# Tuning a minibinder against a transposase, one replacement at a time

A tryptophan on one of the target's helices, with histidines in the loops nearby, marks the site studied here. The target is a transposase, or possibly one domain of it, and the binder has 83 residues. Every structure and binding outcome described here is computed, not measured.

Target sequence: MPTATQDGLPGLHLPHRAGPTITDQFRAFDAGHPWVYRALEQLVAERLAAGAKRVGMKALFEALRWRHPHGVKGLNNNYTALYARRLIAEHSQWACAIETRRRRSP

Starting binder: QPPIPLTRAERRRMERGGRAAERLYRRARRAGPGARLSNEEFSLVYDNLSFLNRLFARVGARAAREVAREQRKHQRVIEVVSQ

The predicted pose of the binder on its target:
């Protein structure tokens, strides 16, 4: 099946397809690990209850890896913004507390 | 806001979840260092914790002690597989 797949599609123009995007990879990871989102919810709640004013997504990923060193194979740091978006969408009161490291420059 | 008591369905789900968590805990303890959960088993534990956290936020003090006991059953599973 090597090269035939490139020309098997209808005549629709598509500029380039190299491989799955980060969003595609995230969707596959999240589908295979539905528990990870729930674990992140719990970690945010624990840190806020302990008095944290800000909660960094990279720090949550590190905490998750420490808690489950064999359970989060495939968790990519590039997923931080995607998980942050979902956490804020489902917990609007956390919007000011959750940091994504990416901030708009002036 | 006045506390909202546990419904019969919530109590049954809490009890079912607690039994499942205890089985996972015993299995993980028997397996020793390197014990693992499947993704489905992690989903069970963390979905149950999410549910118990929502109950804890709305129940009265007596029921809150029951919910906390069930939370601990689930937390112990996480602790054992995190070693």
């Amino acid at each position: 099946m090597p090269t035939a797949t490139q020309d098997g599609l209808p005549g629709l123009h598509l500029p380039h397809r190299a491989g799955p995007t980060i969003t595609d990879q995230f969707r596959a990871f999240d589908a295979g690990h539905p528990w990870v989102y729930r674990a992140l919810e719990q970690l945010v709640a624990e840190r806020l209850a302990a008095g944290a004013k800000r909660v960094g997504m990279k720090a949550l990923f590190e905490a998750l890896r420490w808690r489950h060193p064999h359970g989060v194979k495939g968790l990519n740091n590039n997923y931080t913004a995607l998980y942050a978006r979902r956490l804020i969408a489902e917990h609007s009161q956390w919007a000011c507390a959750i940091e994504t490291r990416r901030r708009r420059s002036p | 806001q006045p506390p909202i008591p546990l419904t019969r369905a919530e109590r049954r789900r809490m009890e079912r979840g607690g039994r499942a968590a205890e089985r996972l805990y015993r299995r993980a303890r028997r397996a020793g260092p390197g014990a693992r959960l499947s993704n489905e088993e992690f989903s069970l534990v963390y979905d149950n914790l999410s549910f118990l956290n929502r109950l804890f936020a709305r129940v009265g003090a007596r029921a809150a002690r029951e919910v906390a006991r069930e939370q601990r059953k689930h937390q112990r599973v996480i602790e054992v597989v995190s070693q």

Initially, the binder's second helix lays Asn39, Phe42 and Tyr46 against target Trp35, while its Asp47 forms a salt bridge with target Arg38. Its third helix reaches target Arg67 and His68. Each mutant is made from, and compared with, the incumbent: the best design so far.

## p.Ser43Asn

Binder Ser43, in the second helix, only grazes target Pro34 and Trp35. With asparagine there, the mutant is predicted to bind far worse. It cannot be placed reliably on the target, perhaps because the larger amide lacks room.

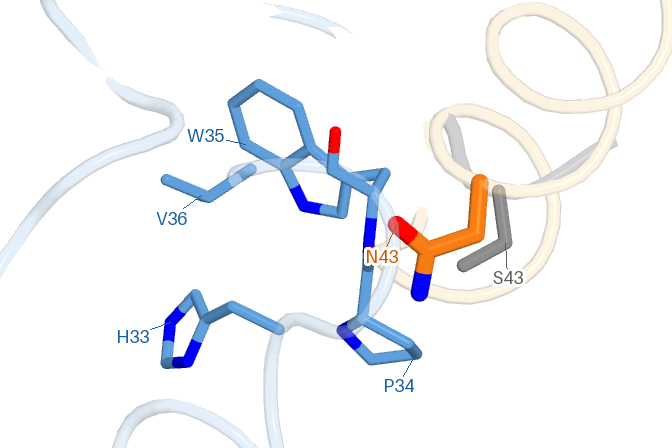
Close-up of p.Ser43Asn overlaid on the incumbent's pose near target Pro34 and Trp35, with the old side chain gray, the new one orange and target residues blue. Throughout, dashed lines are the polar contacts of just the one model drawn; the text goes by what most predictions agree on, which may be fewer bonds.

## p.Tyr46Phe

Binder Tyr46 rests against target Trp35, Arg38, Ala39 and His68, and hydrogen-bonds to His68. Changing it to phenylalanine gives what is expected to be a much weaker binder, with an uncertain binding mode. Only the hydroxyl is removed, which suggests that its hydrogen bond matters.

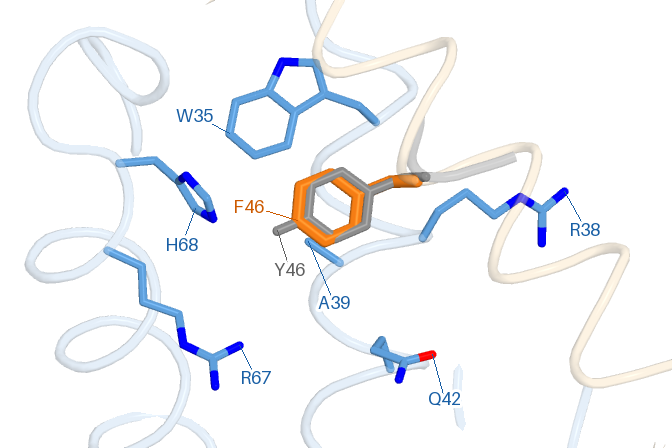
Close-up of p.Tyr46Phe with target Trp35, Arg38 and His68.

## p.Phe42Leu

Leucine replaces binder Phe42, which lies against target Trp35 and His68. This mutant is predicted to bind better and becomes the incumbent. Leu42 keeps the Trp35 contact, although both it and binder Ile78 lose touch with His68. The smaller side chain may settle more easily, but the contacts alone do not explain the gain.

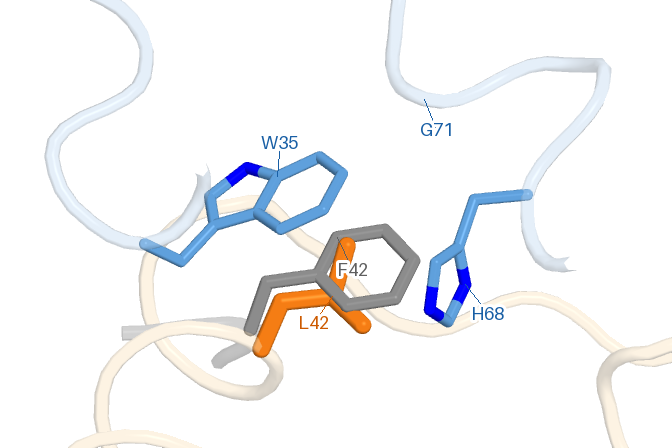
Close-up of p.Phe42Leu with target Trp35 and His68.

## p.Ile78Ser

Binder Ile78, in the third helix, now leans on target Arg67. The serine mutant is expected to be a far weaker binder, and its position on the target is unresolved. A small polar group probably cannot cover the arginine's hydrocarbon stem as isoleucine does.

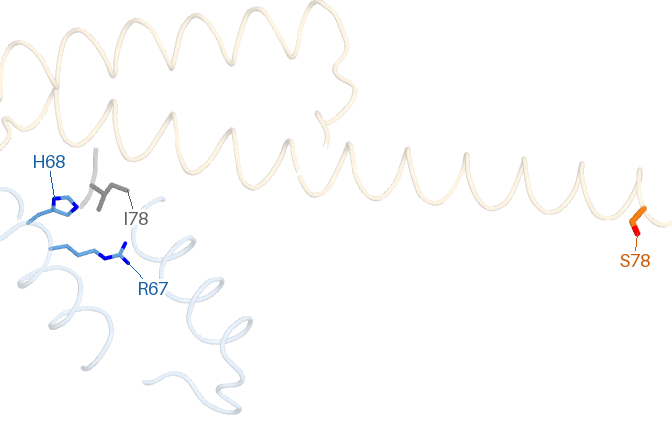
Overlay of p.Ile78Ser on the incumbent's pose, with target Arg67 and His68.

## p.Asn39Lys

Binder Asn39 hydrogen-bonds to the backbone of target Gly32 and to Trp35, which it also rests against. Lysine here is expected to make a stronger binder, and the replacement is carried forward. Lys39 retains only the Gly32 bond. Its flexible, charged side chain may serve that backbone carbonyl better, offsetting the lost Trp35 contacts.

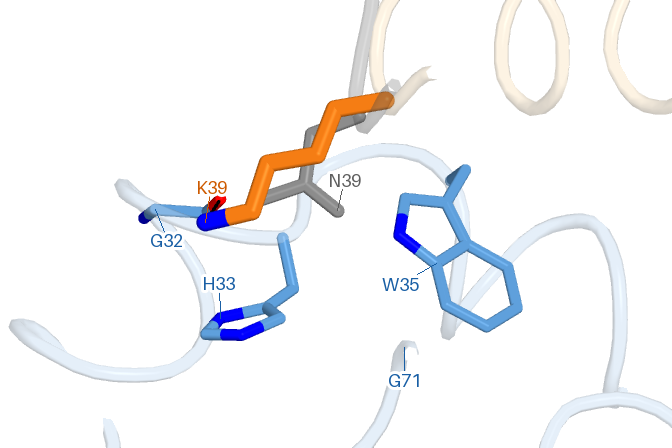
Close-up of p.Asn39Lys with target Gly32 and Trp35.

## p.Leu42Ile

In the new incumbent, binder Leu42 touches both Trp35 and His68 of the target. Its isomer isoleucine is predicted to bind much worse. Ile42 reaches only Trp35, and branching next to the backbone may give it an unsuitable shape.

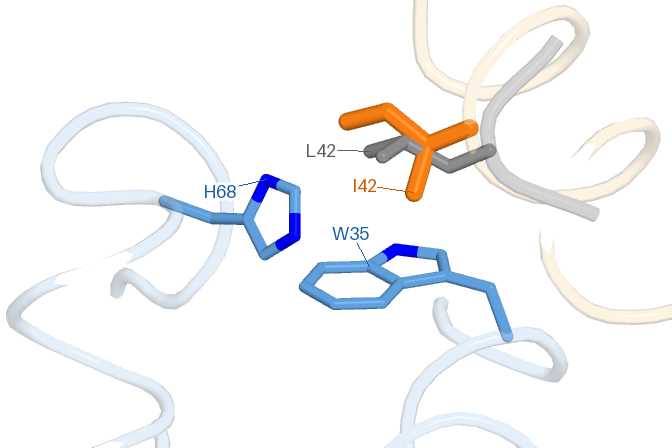
Close-up of p.Leu42Ile with target Trp35 and His68.

## p.Tyr46Asn

Asparagine replaces binder Tyr46, whose contacts now include target Gln42 as well. A much weaker binder is expected, and no dependable complex emerges. Asparagine can hydrogen-bond, but is probably too short to reach target His68 or fill the ring's space.

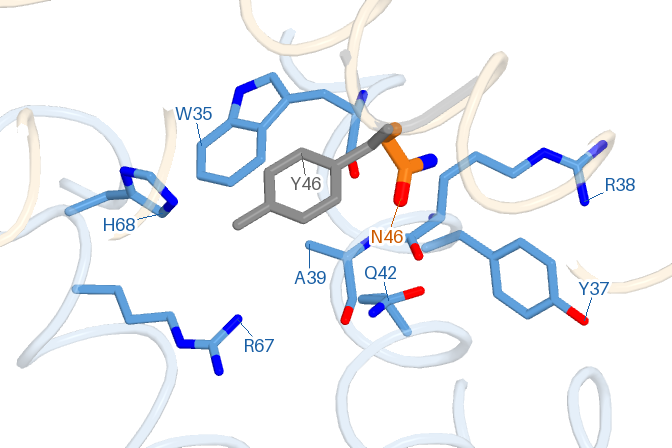
Overlay of p.Tyr46Asn on the incumbent's pose, with target Trp35, Arg38 and His68.

## p.Tyr46Trp

Tryptophan takes the place of binder Tyr46, between target Trp35, Arg38, Ala39, Gln42 and His68. The mutant is predicted to bind far worse, with its placement in doubt. Indole offers a ring and a hydrogen-bond donor, but is wider and presents that donor at a different angle, a likely mismatch.

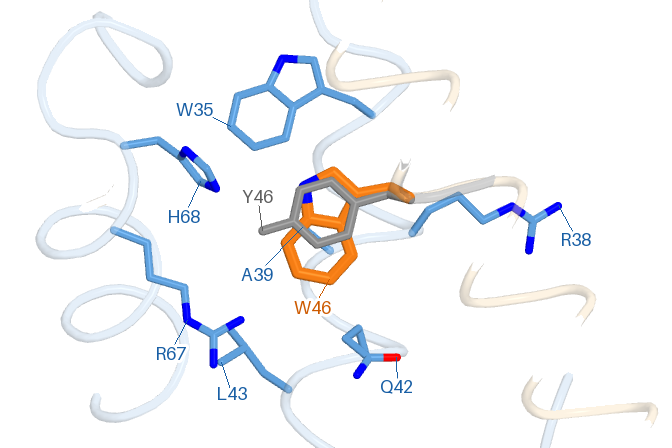
Overlay of p.Tyr46Trp on the incumbent's pose, with target Trp35, Gln42 and His68.

## p.Gln75Gly

Binder Gln75, in the third helix, just brushes target Gln42. With glycine, the design is expected to be a much weaker binder and has no settled binding mode. So faint a contact hardly explains this; glycine may instead destabilize the helix.

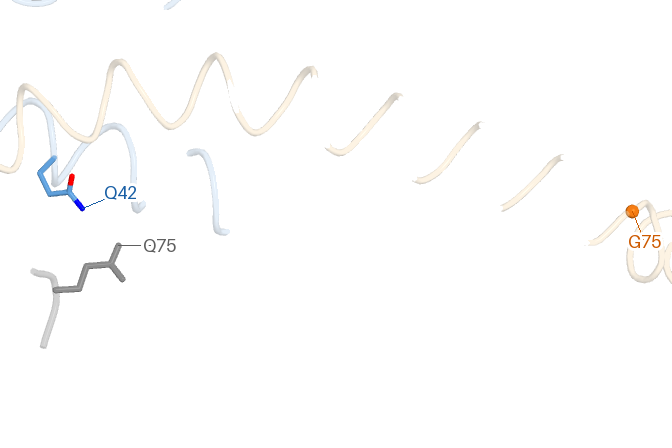
Overlay of p.Gln75Gly on the incumbent's pose, with target Gln42.

## p.Leu49Val

Binder Leu49 presses against target Gln42 from the second helix. The valine mutant is predicted to bind much worse, and its docking is unreliable. Valine is shorter and less favorable in helices, and either property could contribute.

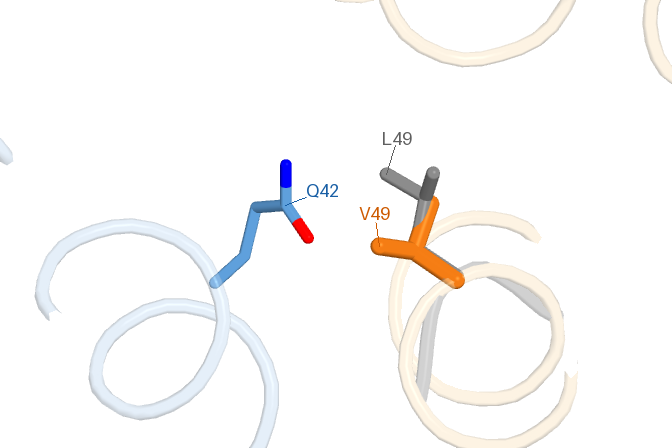
Overlay of p.Leu49Val on the incumbent's pose, with target Gln42.

## p.Tyr46Val

Valine replaces binder Tyr46, the residue spanning target Trp35 and His68. The expected result is a far weaker binder, without a trustworthy fit. Lacking both ring and hydroxyl, valine presumably supplies neither the broad packing nor the hydrogen bond.

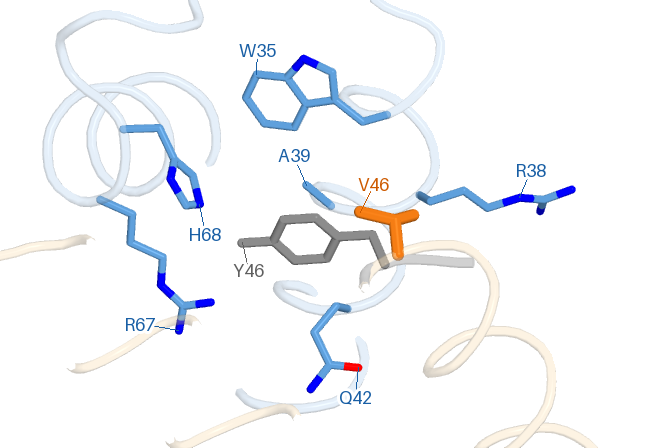
Overlay of p.Tyr46Val on the incumbent's pose, with target Trp35, Arg38 and His68.

## p.Leu42Phe

Binder Leu42, against target Trp35 and His68, reverts to phenylalanine, now alongside Lys39. This mutant is predicted to bind far worse. Phe42 touches the same two residues, so the difference probably lies in how well it fits. Both comparisons of this pair favor leucine.

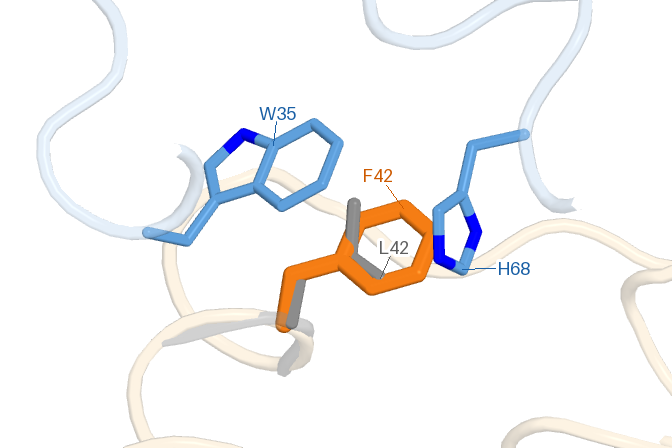
Close-up of p.Leu42Phe with target Trp35 and His68.

## p.Asn53Leu

Binder Asn53, further along the second helix, hydrogen-bonds to target Gln42. The leucine mutant is expected to be a stronger binder and takes over as incumbent. Leu53 sits against target Ala45, a natural nonpolar partner. Meanwhile, the backbone of binder Leu49 gains a hydrogen bond to Gln42, binder Arg54 forms a salt bridge with target Glu41, and binder Ile78 leaves Arg67. The benefit may come from this wider adjustment as well as from leucine's own packing.

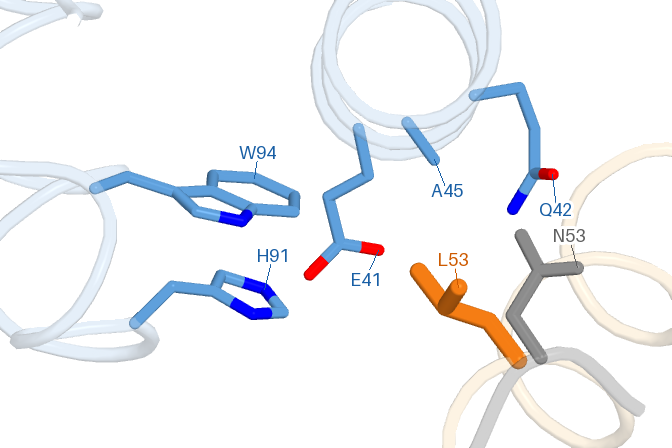
Close-up of p.Asn53Leu with target Glu41, Gln42 and Ala45.

## p.Tyr46Trp with Leu53 present

Tryptophan again replaces binder Tyr46, which still lies among target Trp35, Arg38, Ala39, Gln42 and His68. Once more the mutant is predicted to bind much worse, with no credible arrangement of the complex. Leu53 apparently does nothing to accommodate the larger ring.

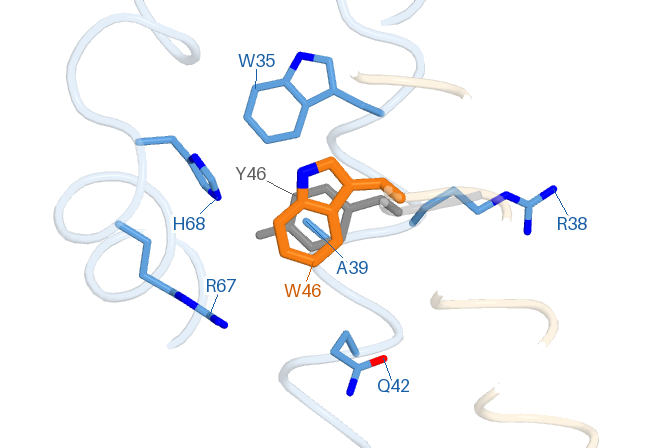
Close-up of p.Tyr46Trp with target Trp35, Gln42 and His68.

## p.Leu49Tyr

Binder Leu49 now meets target Gln42 through both packing and a backbone hydrogen bond. Tyrosine here is expected to make a far weaker binder. Tyr49 keeps the packing but loses that bond, and binder Ser82 loses its bond to the backbone of target Arg67. Binder Arg36 gains a hydrogen bond to target His70, and binder Ile78 picks up target Gln42 and Arg67. The bulky ring may shift the binder in a way these new contacts cannot repay.

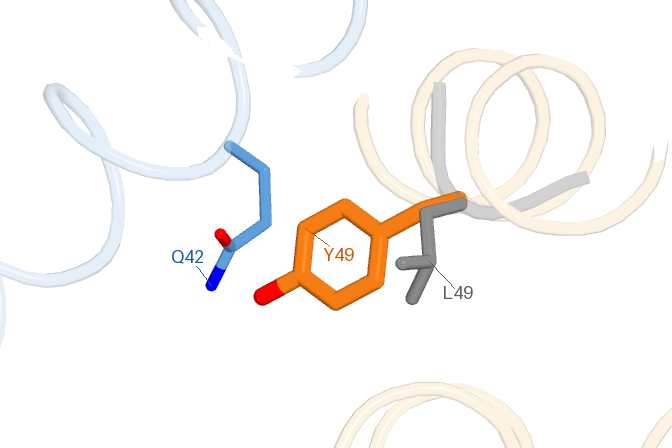
Close-up of p.Leu49Tyr with target Gln42.

## p.Ser50Thr

Binder Ser50, in the second helix, hydrogen-bonds to target Glu41. With threonine, the design is predicted to bind much worse, and its orientation is uncertain. The hydroxyl remains, so the added methyl may crowd the interface or misdirect the bond.

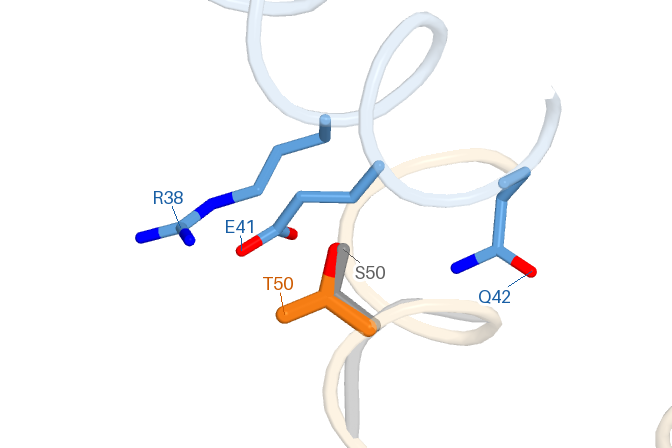
Overlay of p.Ser50Thr on the incumbent's pose, with target Arg38, Glu41 and Gln42.

## The final design: p.Asn39Lys/p.Phe42Leu/p.Asn53Leu

The best design overall carries these three replacements. It is expected to be a much stronger binder than the starting design, and its interface is modelled with confidence.

Final binder: QPPIPLTRAERRRMERGGRAAERLYRRARRAGPGARLSKEELSLVYDNLSFLLRLFARVGARAAREVAREQRKHQRVIEVVSQ

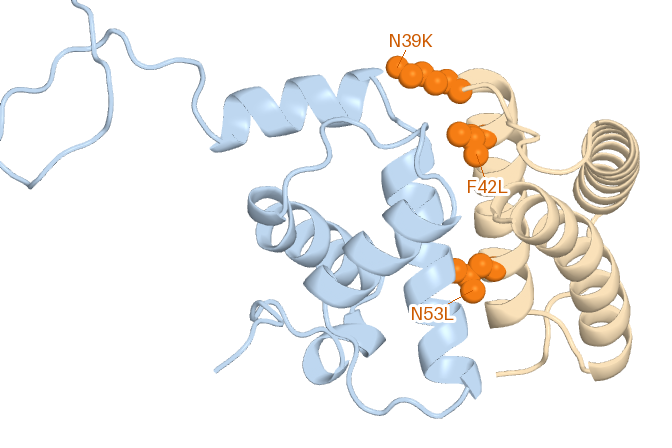
The whole final complex, with the target pale blue, the binder pale orange and side chains that differ from the start as orange spheres.

## What this target wants

The predictions favor a helix centered on binder Tyr46, with its ring among target Trp35, Arg38, Ala39 and Gln42 and its hydroxyl bonded to His68. Phenylalanine, asparagine, tryptophan and valine all fall far short there.

Around it, they favor leucine at binder positions 42 (against target Trp35 and His68), 49 (against Gln42) and 53 (against Ala45). Shape seems to matter as much as hydrophobicity, since the aromatic and beta-branched alternatives at 42 and 49 are predicted to bind much worse.

Polar contacts complete the modelled interface. Binder Lys39 bonds to the backbone of target Gly32, and binder Ser50 to target Glu41. Binder Arg54 pairs with target Glu41 and Glu90, despite the like charge of nearby Arg38. Binder Arg36, Ile78 and Ser82 meet target His70, His68 and Arg67, respectively, although Arg36, Arg54 and Ser82 are never varied.

Finally, the predictions favor keeping the small serines at binder positions 43 and 50 and a sizeable nonpolar side chain at 78, and avoiding glycine at 75. Even positions that scarcely touch the target can be sensitive to replacement.